# Designing a minibinder against a HicB-like antitoxin domain protein

How can a small protein grip a surface where nonpolar groups lie among many acidic side chains? Covering nonpolar groups is favorable, but polar groups that lose their water need new partners. The target posing this problem is a HicB-like antitoxin domain-containing protein from Saccharibacillus. All structures here are computed, so every effect on binding is a prediction rather than a measurement.

Target sequence: MPDFLEKGNKKDVYRYWALLDSTEEGVSVSFPDLPGCVTFGETDEEAHAEAREALEGFMYELETDGDPIPNPSLLETILKQADPGEAAIEVQVDMPVVREAMGS

Starting binder, 83 residues: EILRFKDEDGYLYLVIASNKGITIIISRVPISGLESLVRKIKKNFKRLAKDQGEDVKERIEIILEALEELLEQAEKAEKKRKR

This is the structural model for those sequences.
């Protein structure tokens, strides 16, 4: 099966693990590999949508500023950082769509 | 370097442009949930600060102090609601 090991630094797609923490107020979202990227949703469904939007904005800022983009950690590493009861989800963003939406 | 937030219907927006991969974006967070998110941000930044130069550590400290003030404001707002 072909893998894409020979190409790794394109700007088209990013994937990072997010940690979801359910509380009485709703669901908090954080990205351990991107410590400043956080958001919140009232339900799991909203938290997934908010996680995508937050990651889109964060990656757009990194690209626009020319900042280094951290490599995503493996799930096992993310789970070691998770508090009890937190769930991990993988969040993917498609940058051409993001740049068009924010590039006005 | 820009710390901005709006309080609309109990939601905050916070965008901080910072040095080399240190950026904070808080998208639509209710004030009642802010404490948990601030705690997560602090935890992650403390881990990040261990390997940073002094210039970056100073900027992280400024950001963390601003977050502390925000948390205090959120606590006062909760007390005023009195339920």
């Amino acid at each position: 099966m072909p893998d894409f090991l020979e190409k790794g630094n394109k700007k088209d797609v990013y994937r990072y693990w997010a940690l979801l923490d359910s509380t009485e107020e709703g669901v908090s979202v954080s990205f351990p590999d991107l410590p400043g990227c956080v958001t919140f949703g009232e339900t799991d469904e909203e938290a997934h949508a908010e996680a995508r939007e937050a990651l889109e904005g964060f990656m757009y800022e990194l690209e626009t500023d020319g900042d280094p983009i951290p490599n995503p950690s493996l799930l096992e590493t993310i789970l070691k950082q998770a508090d009890p009861g937190e769930a991990a989800i993988e969040v993917q963003v498609d940058m051409p769509v993001v740049r068009e939406a924010m590039g006005s | 370097e820009i710390l901005r937030f709006k309080d609309e219907d109990g939601y905050l927006y916070l965008v901080i442009a910072s040095n080399k991969g240190i950026t904070i974006i808080i998208s639509r967070v209710p004030i009642s949930g802010l404490e948990s998110l601030v705690r997560k941000i602090k935890k992650n930044f403390k881990r990040l600060a261990k390997d940073q130069g002094e210039d970056v550590k100073e900027r992280i400290e400024i950001i963390l102090e601003a977050l502390e003030e925000l948390l205090e404001q959120a606590e006062k707002a909760e007390k005023k609601r009195k339920r």

Every mutation is in the binder, and each mutant is compared with its parent, the best design so far.

## Ala17 to Gly, Arg28 to Gln, Leu37 to Ile

What happens when strand 2, strand 3 and helix 1 change together?

Result: The mutations are predicted to weaken binding and are dropped. In the parent, Leu37 rests against target Ser28, Val38 and Thr39, while the other two positions make little contact. The mutant cannot be placed reliably on the target, leaving the cause open.

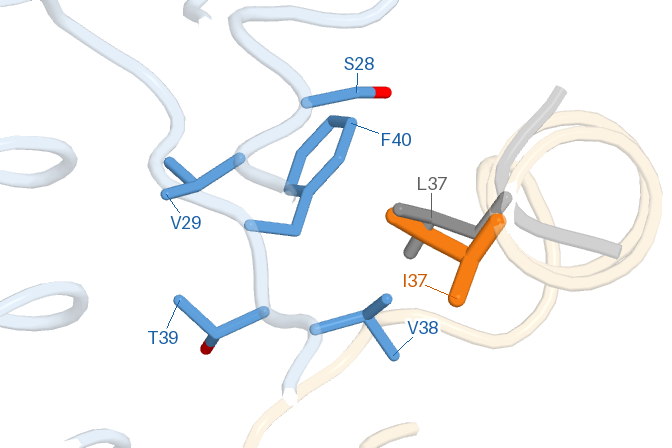
Leu37 to Ile, with the old side chain gray, the new one orange, and target residues including Ser28, Val38 and Thr39 blue. Only one of the repeated predictions is pictured each time, with dashes for its possible hydrogen bonds; the discussion ignores those that don't recur across predictions.

## Ser27 to His

How does a larger, polar ring fare on strand 3?

Result: Histidine is predicted to strengthen binding greatly, and this mutant becomes the parent. Serine only grazed the surface. His27 makes backbone hydrogen bonds with target Val38 and Thr39, lies against target Thr39, Glu50, Glu53 and Ala54, and hydrogen-bonds to that same Glu50. The ring probably fills space that serine left empty while offering the acid a partner. Binder Arg4 also gains a salt bridge with target Glu61.

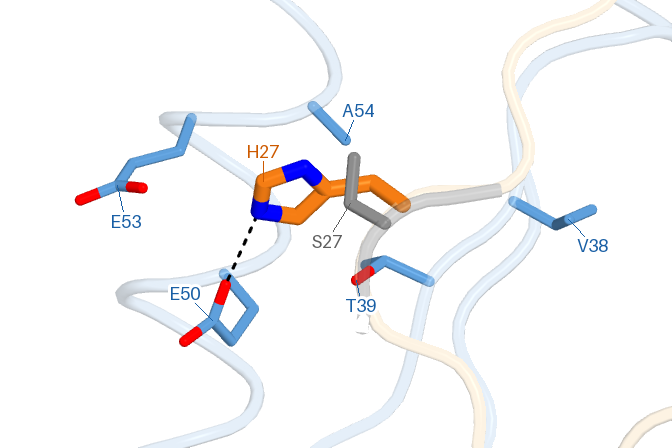
Ser27 to His among target Val38, Thr39, Glu50, Glu53 and Ala54.

## Lys20 to Ala, Ile24 to Val, Gly33 to Ala, Leu48 to Ala

What comes of trimming three side chains and adding a methyl group to helix 1?

Result: The set is predicted to strengthen binding, and all four carry forward. Ala33 meets target Phe40, where glycine had no lasting contact. Val24 still covers target Gly36, and loop position 20 remains unengaged. Ala48 largely lets go of target Pro35, and binder Arg47 loses its hydrogen bond to target Pro32. Ala33 may outweigh these losses by adding packing and steadying the helix, but it is not tested alone.

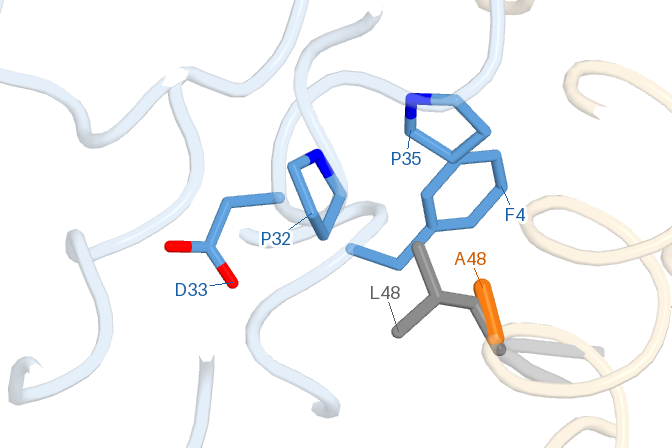
Leu48 to Ala near target Pro32, Asp33 and Pro35.

## Ser18 to Thr

Does an extra methyl group on strand 2 matter?

Result: Binding is predicted to stay about the same, so the parent stands. Serine only brushes target Asp67 and threonine finds no regular partner, suggesting a peripheral position.

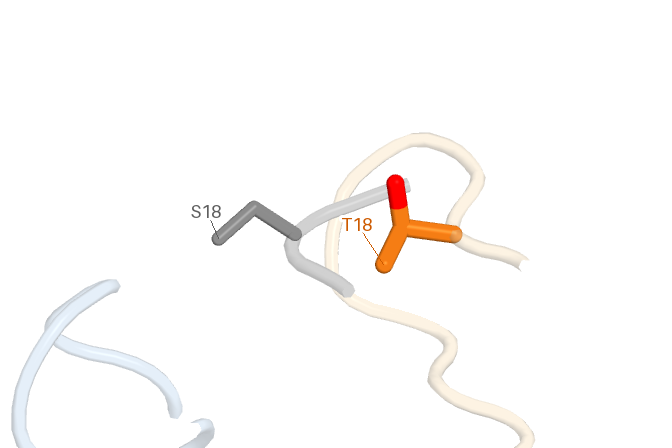
Ser18 to Thr, with the old binder overlaid on the new pose and no target residue near enough to draw.

## Ile16 to Pro, Ile25 to Leu, Gln52 to Glu

What follows from reshaping two strand residues and charging a loop?

Result: Little change in binding is predicted, and none is kept. Pro16 newly touches target Glu61, Leu25 adds target Ala54 and Gly57 to its contacts, and position 52 stays unengaged. Binder Arg28 also gains a salt bridge with target Glu50. These added contacts do not explain the flat outcome.

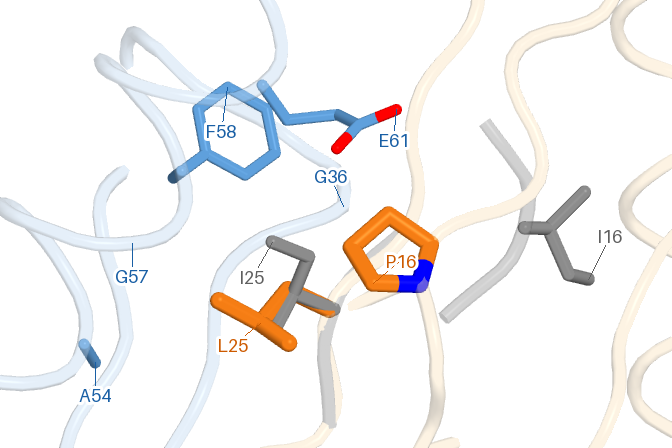
Ile25 to Leu and Ile16 to Pro by target Ala54, Gly57, Phe58 and Glu61.

## Arg28 to Tyr

What if an aromatic ring replaces a positive charge on strand 3?

Result: The swap is predicted to weaken binding, so arginine stays. Its salt bridge with target Glu46 gives way to a glancing contact with target Phe40. Neighboring binder His27 also loses hydrogen bonds to target Val38 and Glu50, suggesting that arginine helps seat this stretch.

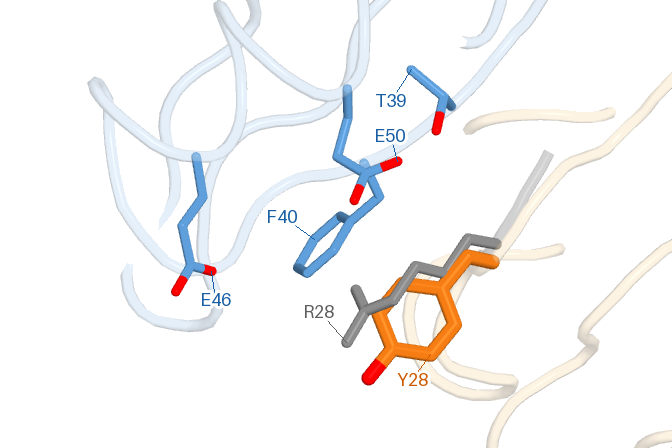
Arg28 to Tyr beside target Phe40, Glu46 and Glu50.

## Ile25 to Leu, Leu37 to Thr, Phe45 to His

How does a more polar helix 1 combine with leucine on strand 3?

Result: This combination is predicted to weaken binding sharply and is discarded. Thr37 keeps target Val38 but loses target Ser28, while His45 keeps target Pro35 but loses target Gly36. Leu25 preserves the backbone pairing. Polar histidine may suit its patch less well than phenylalanine, though the effects are not separated.

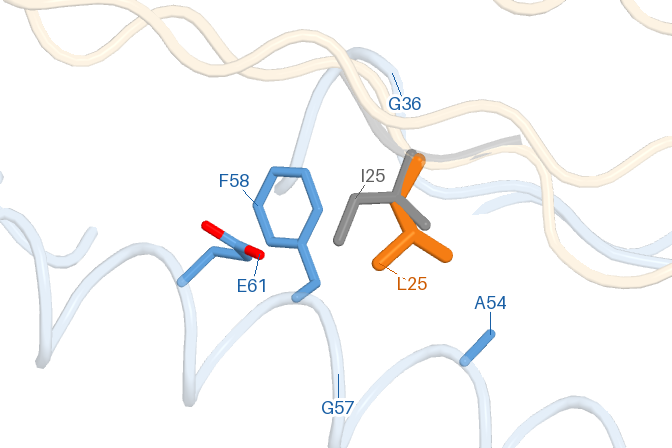
Ile25 to Leu with target Gly36, Gly57 and Phe58.

## Ile25 to Leu

What does this strand 3 mutation do alone?

Result: It is predicted to leave binding essentially unchanged and is not adopted. Both isomers form backbone hydrogen bonds with target Gly36 and Val38 and lean on target Phe58. Leucine's extra reach to target Ala54 and Gly57 apparently adds little.

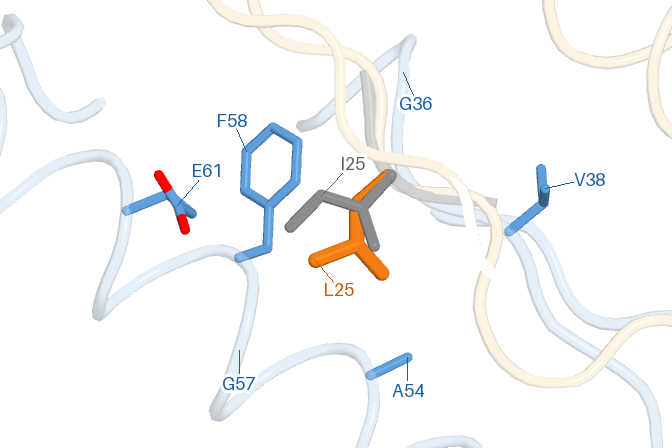
Ile25 to Leu amid target Gly36, Val38, Ala54, Gly57 and Phe58.

## Arg4 to Tyr, Ala17 to Leu, Lys43 to Tyr, Gln52 to Tyr

What is the effect of four bulky, uncharged replacements?

Result: They are predicted to weaken binding, leaving the parent in place. None holds a contact. Strand 1 loses its salt bridge to target Glu61, and helix 1 loses those from Lys43 to target Asp83 and from Lys40 to target Asp21. Poorer charge pairing is a plausible cause.

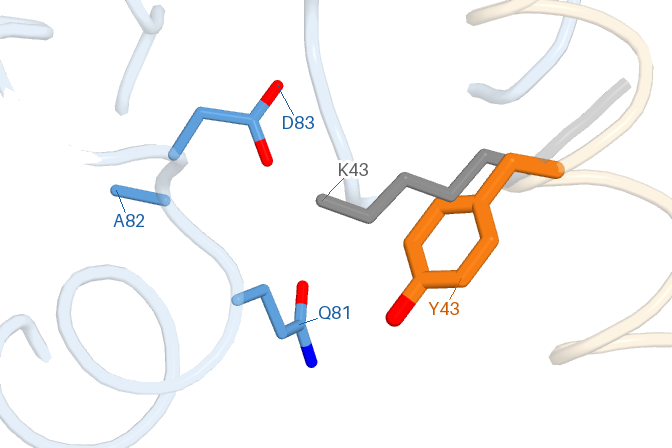
Lys43 to Tyr near target Gln81, Ala82 and Asp83.

## Leu37 to Lys, Lys43 to Ile, Ala48 to Ser

What if helix 1 has its positive charge moved and a hydroxyl added?

Result: The mutations are predicted to weaken binding severely and are set aside. No dependable bound structure emerges. Judging from the parent, they would put a charge against nonpolar target Val38 and remove the salt bridge to target Asp83, either of which could be costly.

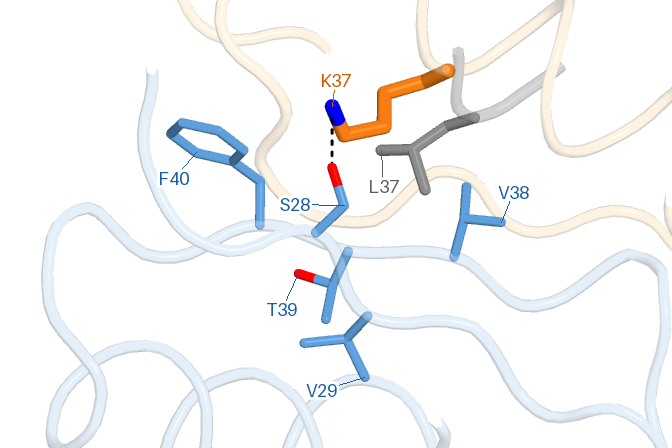
Leu37 to Lys with target Ser28, Val38 and Thr39.

## Ile25 to Leu, Leu37 to Ser, Lys42 to Arg

How does leucine on strand 3 fare alongside serine and arginine on helix 1?

Result: Together they are predicted to strengthen binding, making a new parent. Leu25 again reaches target Ala54 and Gly57. Ser37 retains target Val38 but not target Ser28, and position 42 has no regular partner before or after. Binder His27 gains contact with target Glu53, and binder Ile41 with target Gly36. Since Leu25 alone is neutral, at least one helix mutation probably matters, perhaps by letting the helix settle differently.

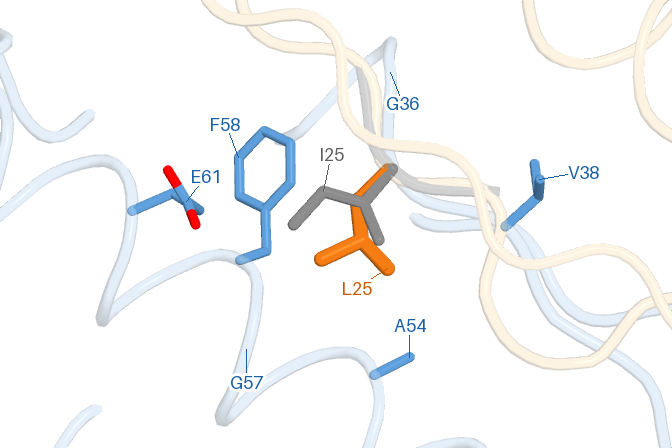
Ile25 to Leu beside target Val38, Ala54, Gly57 and Phe58.

## Arg4 to His, Val15 to Pro, Val24 to Lys, Val29 to Ile

What happens when all three strands change?

Result: The set is predicted to weaken binding greatly and is rejected. Lys24 leaves target Gly36 for salt bridges with target Asp65 and Asp67, but positions 4 and 15 both lose target Glu61, and Ile29 loses target Thr39. Binder Leu25 also loses its backbone hydrogen bonds to target Gly36 and Val38. Proline, lacking an amide hydrogen, may distort the sheet.

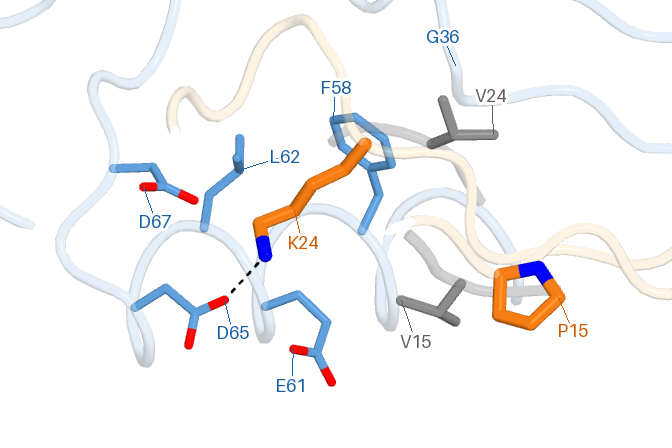
Val24 to Lys and Val15 to Pro near target Phe58, Glu61, Asp65 and Asp67.

## Ala33 to Val, Lys40 to Arg, Asn44 to Pro

How does the target-facing side of helix 1 take these replacements?

Result: They are predicted to weaken binding substantially, and the parent remains. Val33 adds target Glu25 and Arg40 preserves salt bridges with target Asp21 and Glu86, but Pro44 loses target Pro32. Binder Val24, Ser37 and Ile41 also shed contacts, as might happen if proline bends the helix.

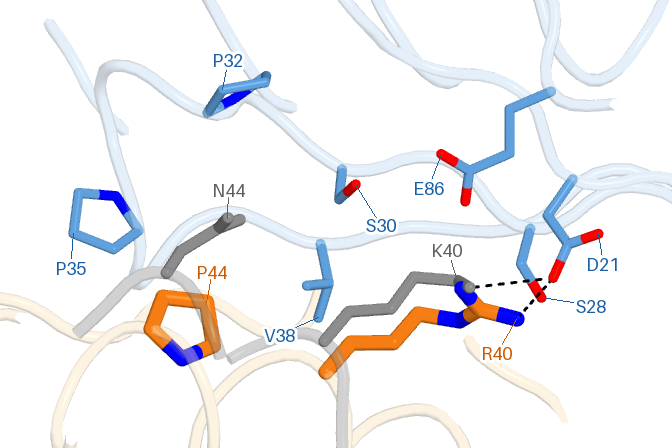
Lys40 to Arg and Asn44 to Pro by target Asp21, Pro32, Pro35 and Glu86.

## Arg4 to Lys, Asn44 to Tyr, Glu78 to Asp

What do two charge-preserving swaps and a ring on helix 1 bring?

Result: The trio is predicted to weaken binding and goes no further. Tyr44 adds a hydrogen bond to target Ser30 and contact with target Phe31. However, Lys4 fails to keep the salt bridge to target Glu61, and binder Lys40 loses target Asp21, which may outweigh those gains. Position 78, on helix 2, remains unengaged.

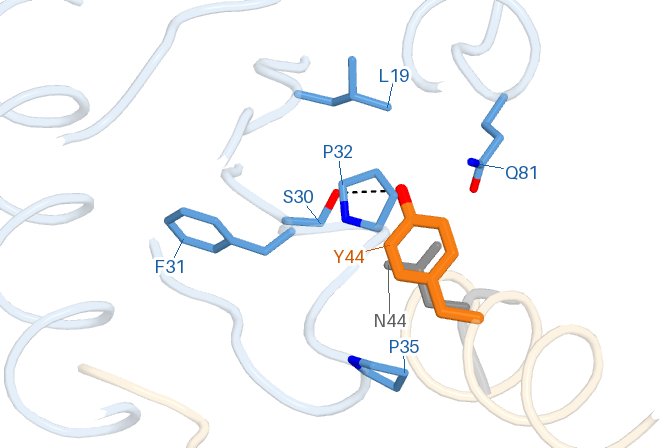
Asn44 to Tyr among target Ser30, Phe31, Pro32 and Pro35.

## Ala33 to Val, Lys43 to Leu, Phe45 to Tyr, Arg47 to Leu

What if helix 1 trades two charges for leucines and enlarges two other residues?

Result: These mutations are predicted to weaken binding and are not retained. Leu43 loses the hydrogen bond to target Gln81 and the salt bridge to target Asp83, while Leu47 only skims that glutamine. Val33 and Tyr45 keep the old contacts, so the lost polar pairing is the likelier cause.

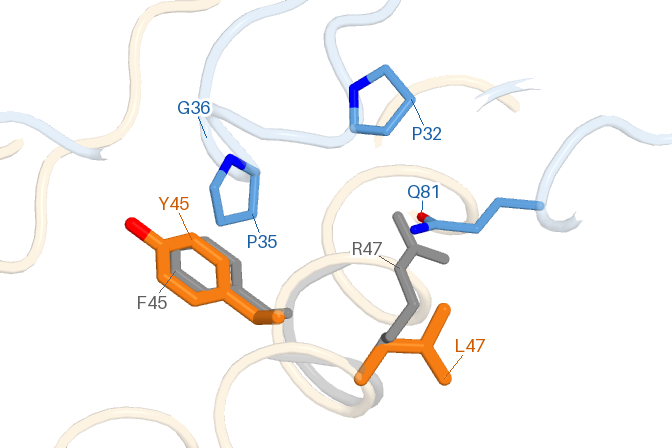
Phe45 to Tyr and Arg47 to Leu near target Pro35, Gly36 and Gln81.

## Ser37 to Ala, Lys40 to Arg, Asn44 to Leu, Phe45 to Tyr

How does helix 1 respond when its polar groups are redistributed?

Result: The change is predicted to weaken binding, so the parent is kept. Ala37 scarcely reaches target Val38, and Arg40 exchanges target Asp21 for target Asp83. Leu44 and Tyr45 keep the old contacts, but binder Lys43 loses its hydrogen bond to target Gln81. Several small losses may add up.

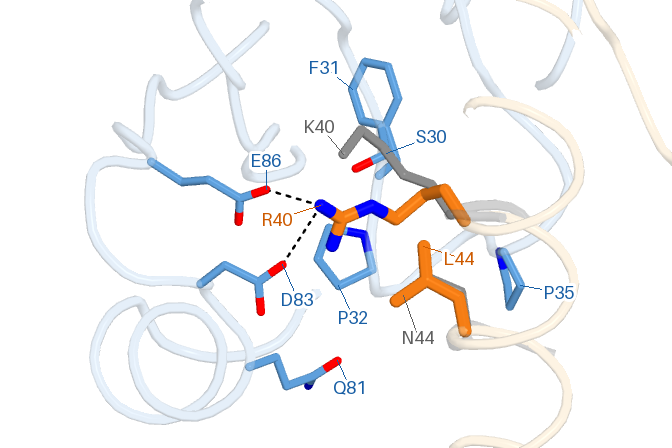
Lys40 to Arg and Asn44 to Leu with target Ser30, Pro32, Pro35, Asp83 and Glu86.

## Which design comes out best?

The best design combines Lys20 to Ala, Ile24 to Val, Ile25 to Leu, Ser27 to His, Gly33 to Ala, Leu37 to Ser, Lys42 to Arg and Leu48 to Ala. It is predicted to bind far more strongly than the starting binder, with a confidently modeled interface.

Final sequence: EILRFKDEDGYLYLVIASNAGITVLIHRVPISALESSVRKIRKNFKRAAKDQGEDVKERIEIILEALEELLEQAEKAEKKRKR

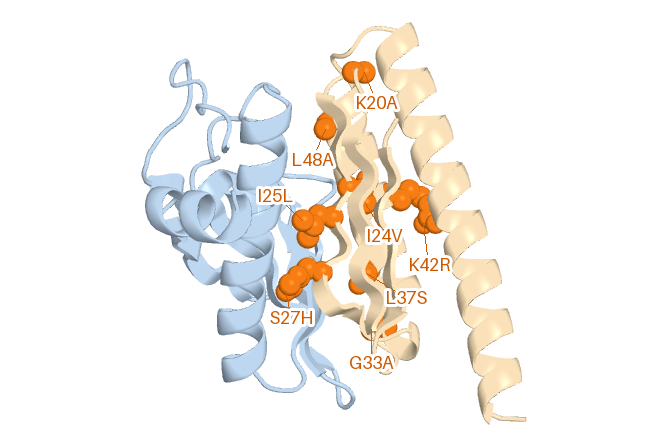
The final complex, with the target pale blue, the binder pale orange, and side chains that differ from the start as orange spheres.

## What does this target want from a binder?

The predictions favor a strand whose backbone pairs with target Gly36 and Val38. On that binder strand, they favor isoleucine or leucine at 25 against target Phe58, histidine at 27 toward target Glu50, and arginine at 28 toward target Glu46. These preferences are the best supported, since single mutations test them.

Evidence elsewhere comes from combined mutations. On binder helix 1, the favored design has small Ala33 and Ser37 against target Phe40 and Val38, with nonpolar Ile41 and Phe45 over target Gly36 and compact Asn44 by target Pro32 and Pro35. Around this center, the predictions favor positive side chains: binder Arg4 for target Glu61, Lys40 for target Asp21 and Glu86, Lys43 for target Asp83, and Arg47 for target Gln81.

They disfavor combinations that strip those charges, put lysine at binder position 37, or place proline at 15 or 44. Extra contacts bring no predicted benefit here when they come at the cost of the backbone pairing.